# Fitting a nanobody to a FeoA-like domain

How can a binder cover oily side chains, satisfy nearby charges and pair with exposed backbone, all at once? This site on a ferrous iron transporter FeoA-like domain-containing protein, from an Acidobacteriota bacterium, poses that problem: one helix carries both leucines and acidic residues, and a strand runs nearby. Every structure and binding effect here is a computed estimate, not a measurement.

Target: MKTVSSPSRPSPGLAPIHLTELTAGVEARLHAVQLGDEDFALLEALGMTRSCRFRVCKAGDPWIVQVRETRIGLADSVARRLLVVPQA

Starting nanobody: QVQLVETGGGLVQTGGSLRLSCKASGRTSSIYVMGWFRQAPGKERDFVAKIRWSGGSTTYADSVKGRFTISRDNASNMVYLLMNNLKPEDTAVYYCAALVVYRDSSGTPMLELYWGQGTQVTVSS

The two are predicted to dock like this:
Amino acid sequence: MKTVSSPSRPSPGLAPIHLTELTAGVEARLHAVQLGDEDFALLEALGMTRSCRFRVCKAGDPWIVQVRETRIGLADSVARRLLVVPQA
Amino acid sequence: QVQLVETGGGLVQTGGSLRLSCKASGRTSSIYVMGWFRQAPGKERDFVAKIRWSGGSTTYADSVKGRFTISRDNASNMVYLLMNNLKPEDTAVYYCAALVVYRDSSGTPMLELYWGQGTQVTVSS
């Protein structure tokens, strides 16, 4: 019988979006960084790794995100180069 | 705050050379890395080269390795991009960029990316 083919099709809320499209309180995962490779390595050194979960503590410029026990501030110029996937 | 001003763009024939310059001013002590990006018409702004402010290590996009050289002059807060063996596909607006890292009054690390106004490079056949 017809199975759950819907789970294999991503919903609009699961597609990557720019971090700047989130609101405060939303959790998301880091999908991609539209910076140079070493700039991505800096984010990783601060605790914001690929596919890491984070929460938006403050939306706007600057953006404040929480990754585990660490808060990181991102100016809008950096934030709009981060692609994220909101968590349902 | 960091201000960046590029100079040195222009028209050059295939195989020619140009040297771009970028002057950084303002709160330059917080600069972590400076670099160059370029944007061709209808395309996104792509990475070209960057240089770590401390230690001077360099990184290049594959498309420019062996042809372009990034360098800096600490005394003058200048970053340079020497472009040799230019090709028509190098035609773009070239932007100087600075990634700034500092801690606010609460100790939170803050990341900010600054851009210059851009300088046009056109490589004719």

Numbering is sequential along each chain, not an antibody scheme. Mutations are always in the nanobody, and each design is compared with the template, the best design so far.

Initially, the nanobody's CDR3 loop makes backbone hydrogen bonds from P109 and L111 to target G73, from L111 to target A75, and from L113 to target S77. In CDR2, K50 forms a salt bridge with target D39.

## S57Y/L99Q/E112Y

Does S57Y/L99Q/E112Y make the association less stable? Yes, it is predicted to be much less stable. In CDR3, Q99 still touches target L42 and Y112 still touches target A75, but the pose shifts. CDR2 position 57 has no steady contact either way. A polar amide may be a poor partner for leucine, though no mutation is tested alone.

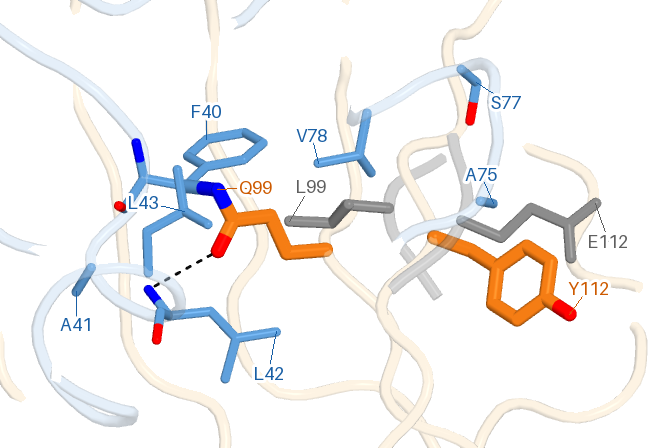
L99Q and E112Y near target L42 and A75, with old side chains gray, new ones orange and target residues blue. Throughout, dashed lines are the polar contacts of just the one model drawn; the discussion ignores those that don't recur across predictions.

## P109K/L111P/E112D/L113A

Would P109K/L111P/E112D/L113A bind less well than the template? Yes, far less well in the prediction, which finds no reliable pose. All these mutations fall in the stretch that pairs with the target's backbone. Proline has no amide hydrogen to donate, so P111 plausibly disrupts that pairing.

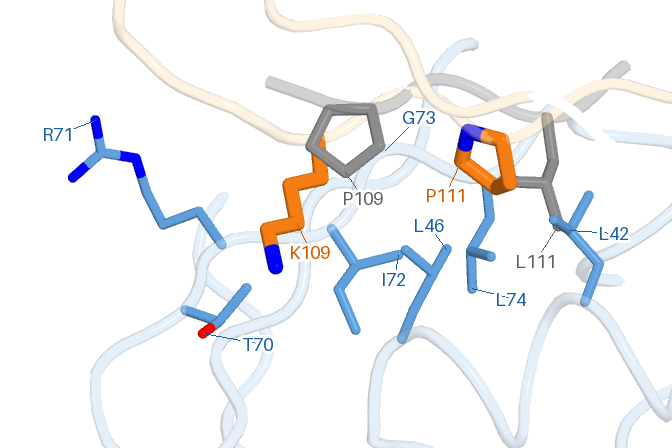
L111P and P109K near target L46, G73 and L74.

## Y32A/V33E/L111V/E112V

Is Y32A/V33E/L111V/E112V at least as good as the template? Yes, it is predicted to roughly match it. In CDR1, A32 loses contact with target L42, and E33 brings negative charge near target E38 and D39. V111 keeps the backbone bonds and trades target L46 for V78, while V112 still touches target A75. Nanobody R45 also no longer sits near the like-charged target R81, so gains and losses may cancel. The template stays.

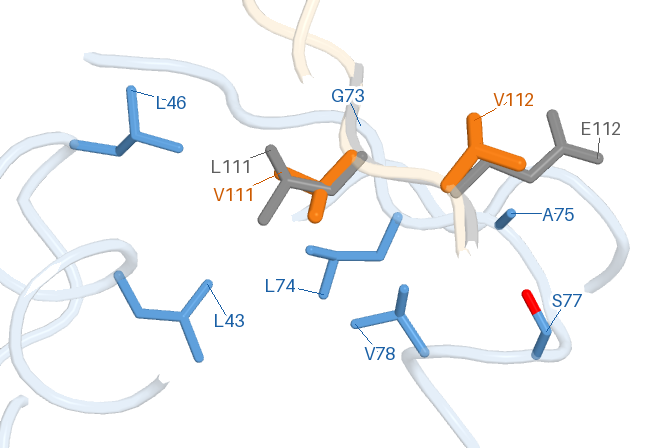
L111V and E112V near target L74, A75 and V78.

## S30G/M110V/L111V/L113Y

Is S30G/M110V/L111V/L113Y likely to harm binding? No, it is predicted to help. L113 rested against target S77; Y113 keeps the backbone bond there, but also reaches target L35 and hydrogen-bonds to target D39. A ring tipped with a hydroxyl suits such mixed surroundings.

V111 now packs against target L42, L43 and V78 instead of L46 and L74. V110 keeps target P62 and G73 but gives up I64, and CDR1 position 30 makes no steady contact. These mutations share the credit, and all enter the new template.

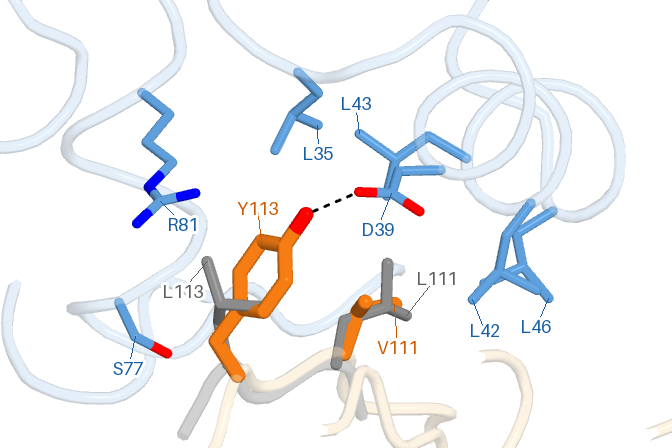
L111V and L113Y near target L35, D39, L42 and L43.

## Y32N/T59V/R103Y

Does Y32N/T59V/R103Y affect binding? It seems to: predicted binding improves. N32 touches target L42 as tyrosine did, V59 in CDR2 grazes target E38, and CDR3 position 103 still has no steady contact. Nanobody K50 gains packing against target D39, while V111 loses target L42. These small shifts do not clearly explain the gain. This design becomes the template.

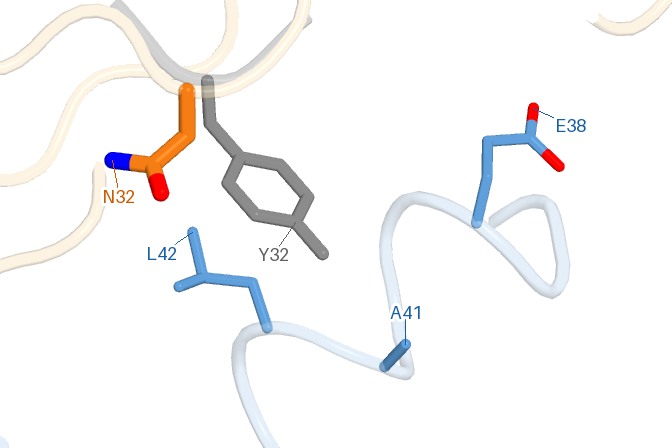
Y32N near target E38, A41 and L42.

## E112Y/Y113A

Does E112Y/Y113A destabilize the association? Yes, the predicted loss is large. Y112 touches target A75 as glutamate did. A113 keeps the backbone bond to target S77 but cannot reach target L35 or D39, and nanobody K50 loses a salt bridge to target E38. The missing tyrosine at 113 is a likely cause, although Y112 may contribute.

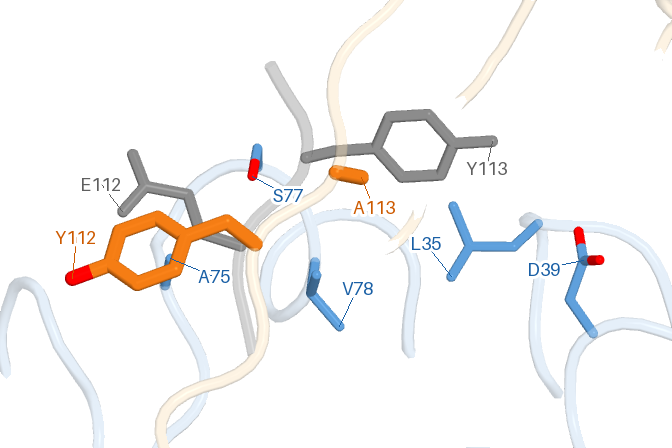
Y113A and E112Y near target L35, D39 and A75.

## G30S/P109L/V110I/V111L

Would G30S/P109L/V110I/V111L be a weaker binder than the template? Yes, it is expected to be far weaker, with no dependable pose. The template's P109 lies against target L46, and its ring restricts the backbone. Removing that restraint while enlarging both neighboring valines may spoil the loop's fit.

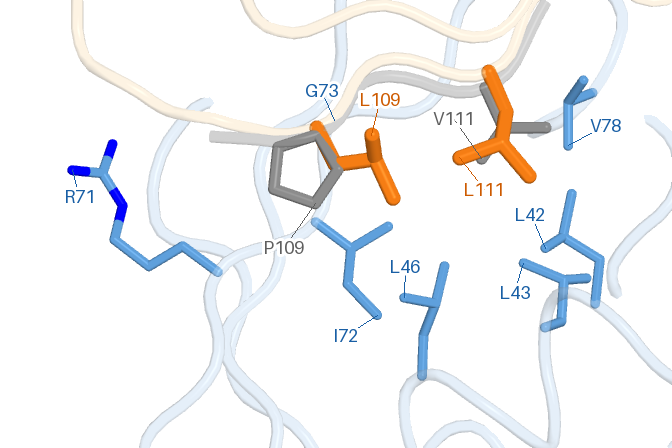
V111L and P109L near target L43, L46 and G73.

## V33I/V110P

Does V33I/V110P at least equal the template? No, it is predicted to fall far short, and no convincing pose emerges. V33 only grazed target E38 and D39, whereas V110 packed against target P62 and G73. A proline between the backbone-bonding residues 109 and 111 could distort their alignment.

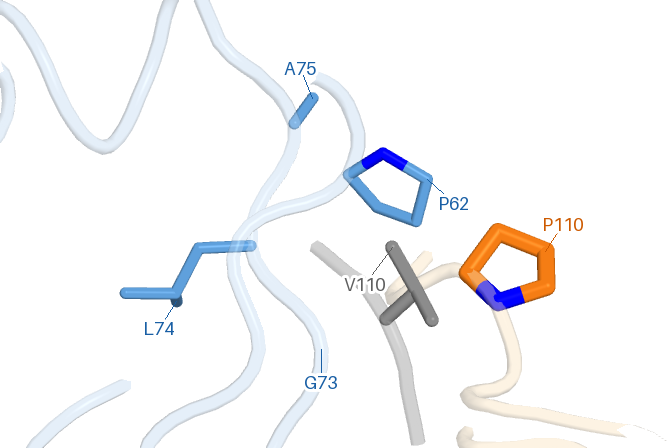
V110P near target P62 and G73.

## N32V/Y113H

Is N32V/Y113H likely to be harmful? Yes, the prediction is that it weakens binding greatly. V32 only brushes target L42. H113 retains the backbone bond to target S77 but loses target L35 and D39, and nanobody K50 again loses its bridge to target E38. The echo of Y113A suggests that a shorter ring cannot replace tyrosine's reach.

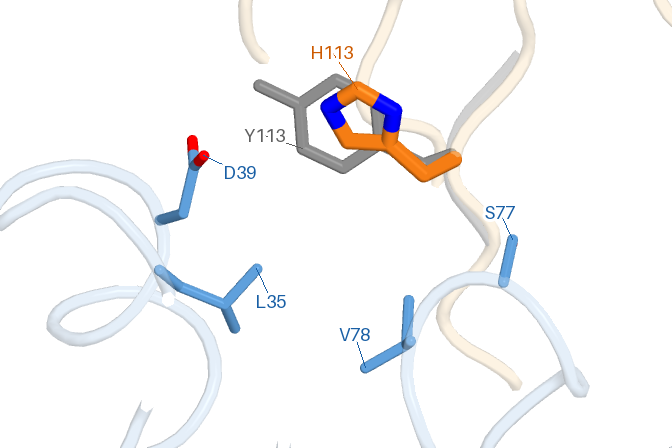
Y113H near target L35, D39 and S77.

## V33T/L99R/V111L/E112V

Does V33T/L99R/V111L/E112V change how the nanobody binds? Apparently so: predicted binding weakens sharply, and the pose is uncertain. The template's L99 packs against target D39 and L42. Arginine might suit the acid, but its charge and length may fit poorly against the leucine. The accompanying mutations prevent firm blame.

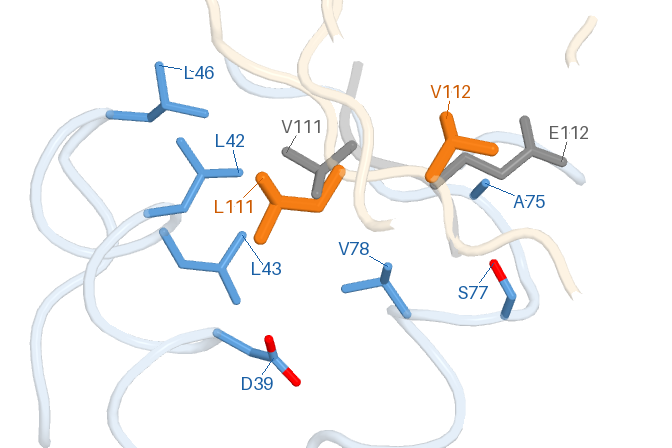
V111L and E112V near target L43, A75 and V78, with the variant laid onto the template's pose.

## G30S/V59T/V110I/V111L

Does G30S/V59T/V110I/V111L leave the complex less stable? Yes, much less stable by prediction. Contacts at 30, 59 and 110 are unchanged. L111 keeps its backbone bonds but trades target V78 for L46 and L74, while nanobody V101 loses target L42 and K50 stops packing against target D39. The starting design accommodates L111, so any cost of its extra bulk probably depends on the surrounding residues.

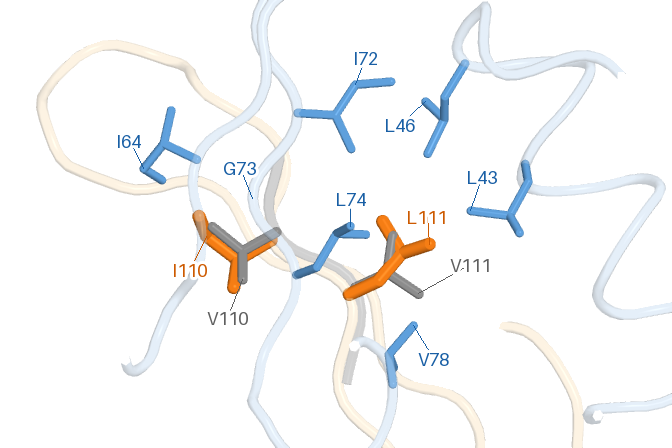
V111L and V110I near target L43, L46, G73 and L74.

## V101F/T108D/P109E/V111M

Would V101F/T108D/P109E/V111M bind less well? Yes, it is modelled as far worse, without a trustworthy pose. In the template, these CDR3 positions cover target L42, R71, I72, L46, L43 and V78. Acids at 108 and 109 could be costly to bury against nonpolar side chains, even with target R71 nearby, and larger residues at 101 and 111 may add crowding.

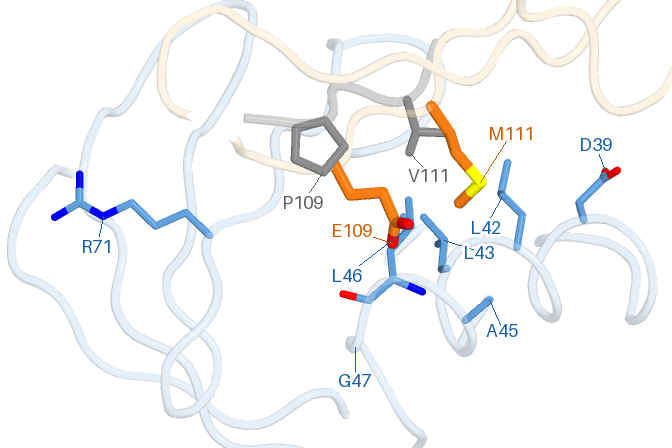
V111M and P109E near target L43, L46 and R71, with the variant laid onto the template's pose.

## V33I/V101L

Can V33I/V101L meet the template's standard? Yes, and it is predicted to surpass it. I33 packs against target E38, which valine only grazed, and L101 keeps the contact with target L42. Nanobody V111 regains target L42 while losing V78, and K50 no longer packs against target D39. Slightly larger hydrocarbon side chains may fill the space along the helix better. Both mutations enter the template, which also points to V110P as the likelier culprit in V33I/V110P.

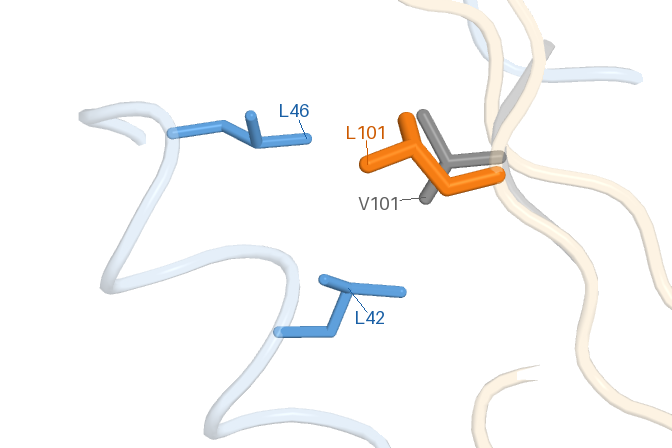
V101L near target L42 and L46.

## R52Q/V111T

Is R52Q/V111T likely to hurt binding? Yes, severely in the prediction, which settles on no clear pose. R52Q removes a CDR2 positive charge at the edge of target E38. Threonine resembles valine in shape but would place a hydroxyl against target L42 and L43. Either could be costly.

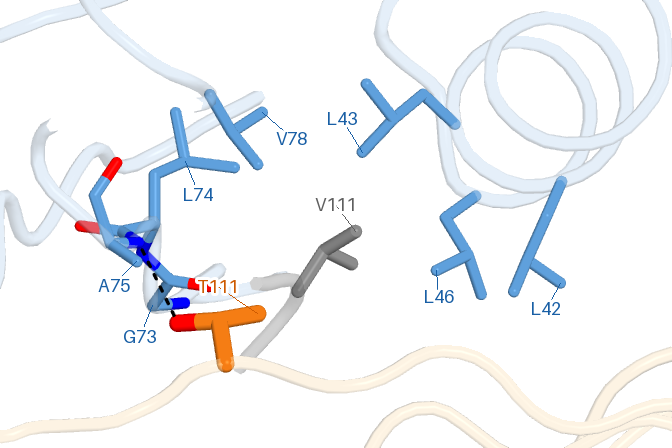
V111T near target L42, L43 and L46.

## L101I/E112D

Does L101I/E112D make a difference? It seems to: predicted binding becomes much weaker. I101 still touches target L42, and D112 keeps target A75 while adding a hydrogen bond to target S77. Nanobody R52 replaces K50 in bridging to target E38, and V111 shifts from target L42 to V78. The contacts do not readily explain so large a loss, and a new hydrogen bond evidently guarantees no gain.

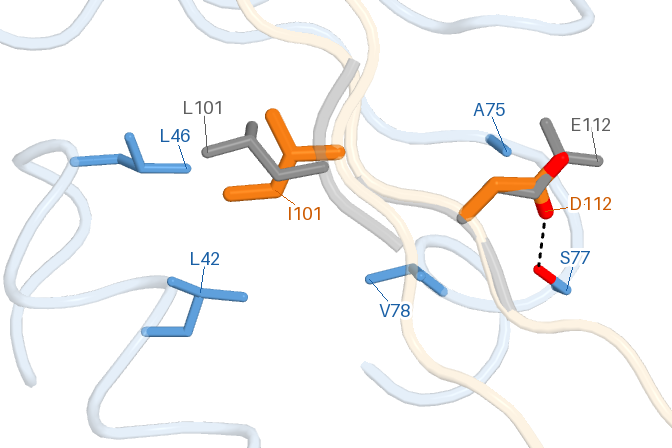
E112D and L101I near target L42, A75 and S77.

## P109T/V111Y

Does P109T/V111Y make the association less stable? Yes, computed stability drops steeply, and no pose is reliable. Threonine removes the proline ring beside target L46, while tyrosine may be too bulky for valine's place against target L42 and L43. Every design that replaces P109 loses a clear pose, but each also changes 111, so their effects cannot be separated.

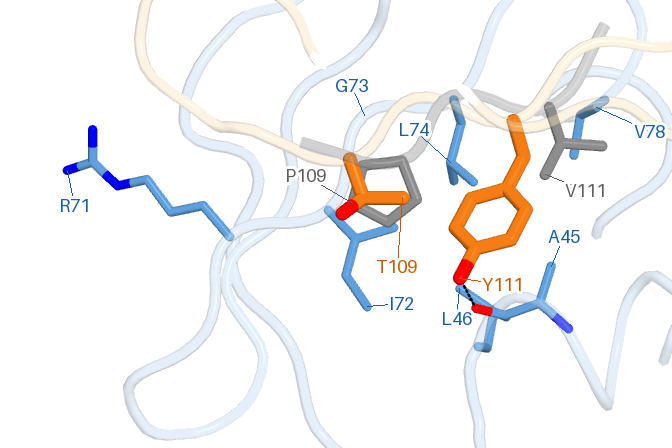
V111Y and P109T near target L46, G73 and L74.

## I33Y/K50P/R52E/Y113R

Would I33Y/K50P/R52E/Y113R bind less well than the template? Yes, it is expected to bind far less well. Y33 and P50 still touch target E38, but the lysine's salt bridges to target E38 and D39 are gone, and E52 has no steady contact. R113 bridges to target D39 and keeps the backbone bond to target S77, yet loses target L35. The new ion pair apparently cannot offset the losses.

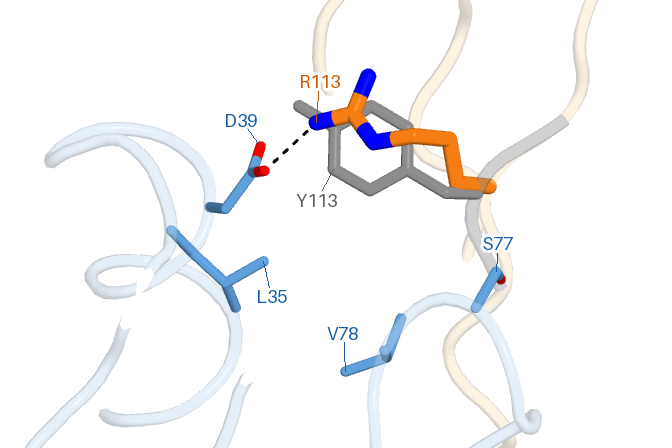
Y113R near target L35, D39 and S77.

## What this target wants from a binder

The best design is the template produced by V33I/V101L. It has a confidently modelled interface and is predicted to bind far better than the start, carrying S30G/Y32N/V33I/T59V/V101L/R103Y/M110V/L111V/L113Y.

Final nanobody: QVQLVETGGGLVQTGGSLRLSCKASGRTSGINIMGWFRQAPGKERDFVAKIRWSGGSTVYADSVKGRFTISRDNASNMVYLLMNNLKPEDTAVYYCAALVLYYDSSGTPVVEYYWGQGTQVTVSS

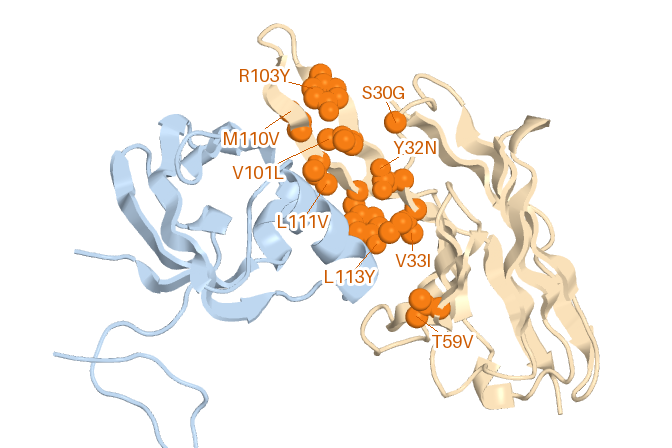
The whole final complex, with the target pale blue, the nanobody pale orange and side chains that differ from the start as orange spheres.

The predictions favor a CDR3 that pairs its backbone with target G73, A75 and S77. Within it, they favor proline at 109 against target L46, compact valines at 110 and 111, and tyrosine at 113 to reach both target L35 and D39. T108 lies against target R71 and I72, and E112 against target A75.

Along the target's helix, they favor leucines at nanobody positions 99 and 101 to cover L42, with N32 alongside, isoleucine at 33 against E38, and lysine at 50 to pair with E38 and D39.

They disfavor proline at 110 or 111, replacing P109 or Y113, bulky or polar residues at 111, polar residues at 99, and removing positive charge near the target's acids. Because every design combines mutations, each of these preferences remains an inference.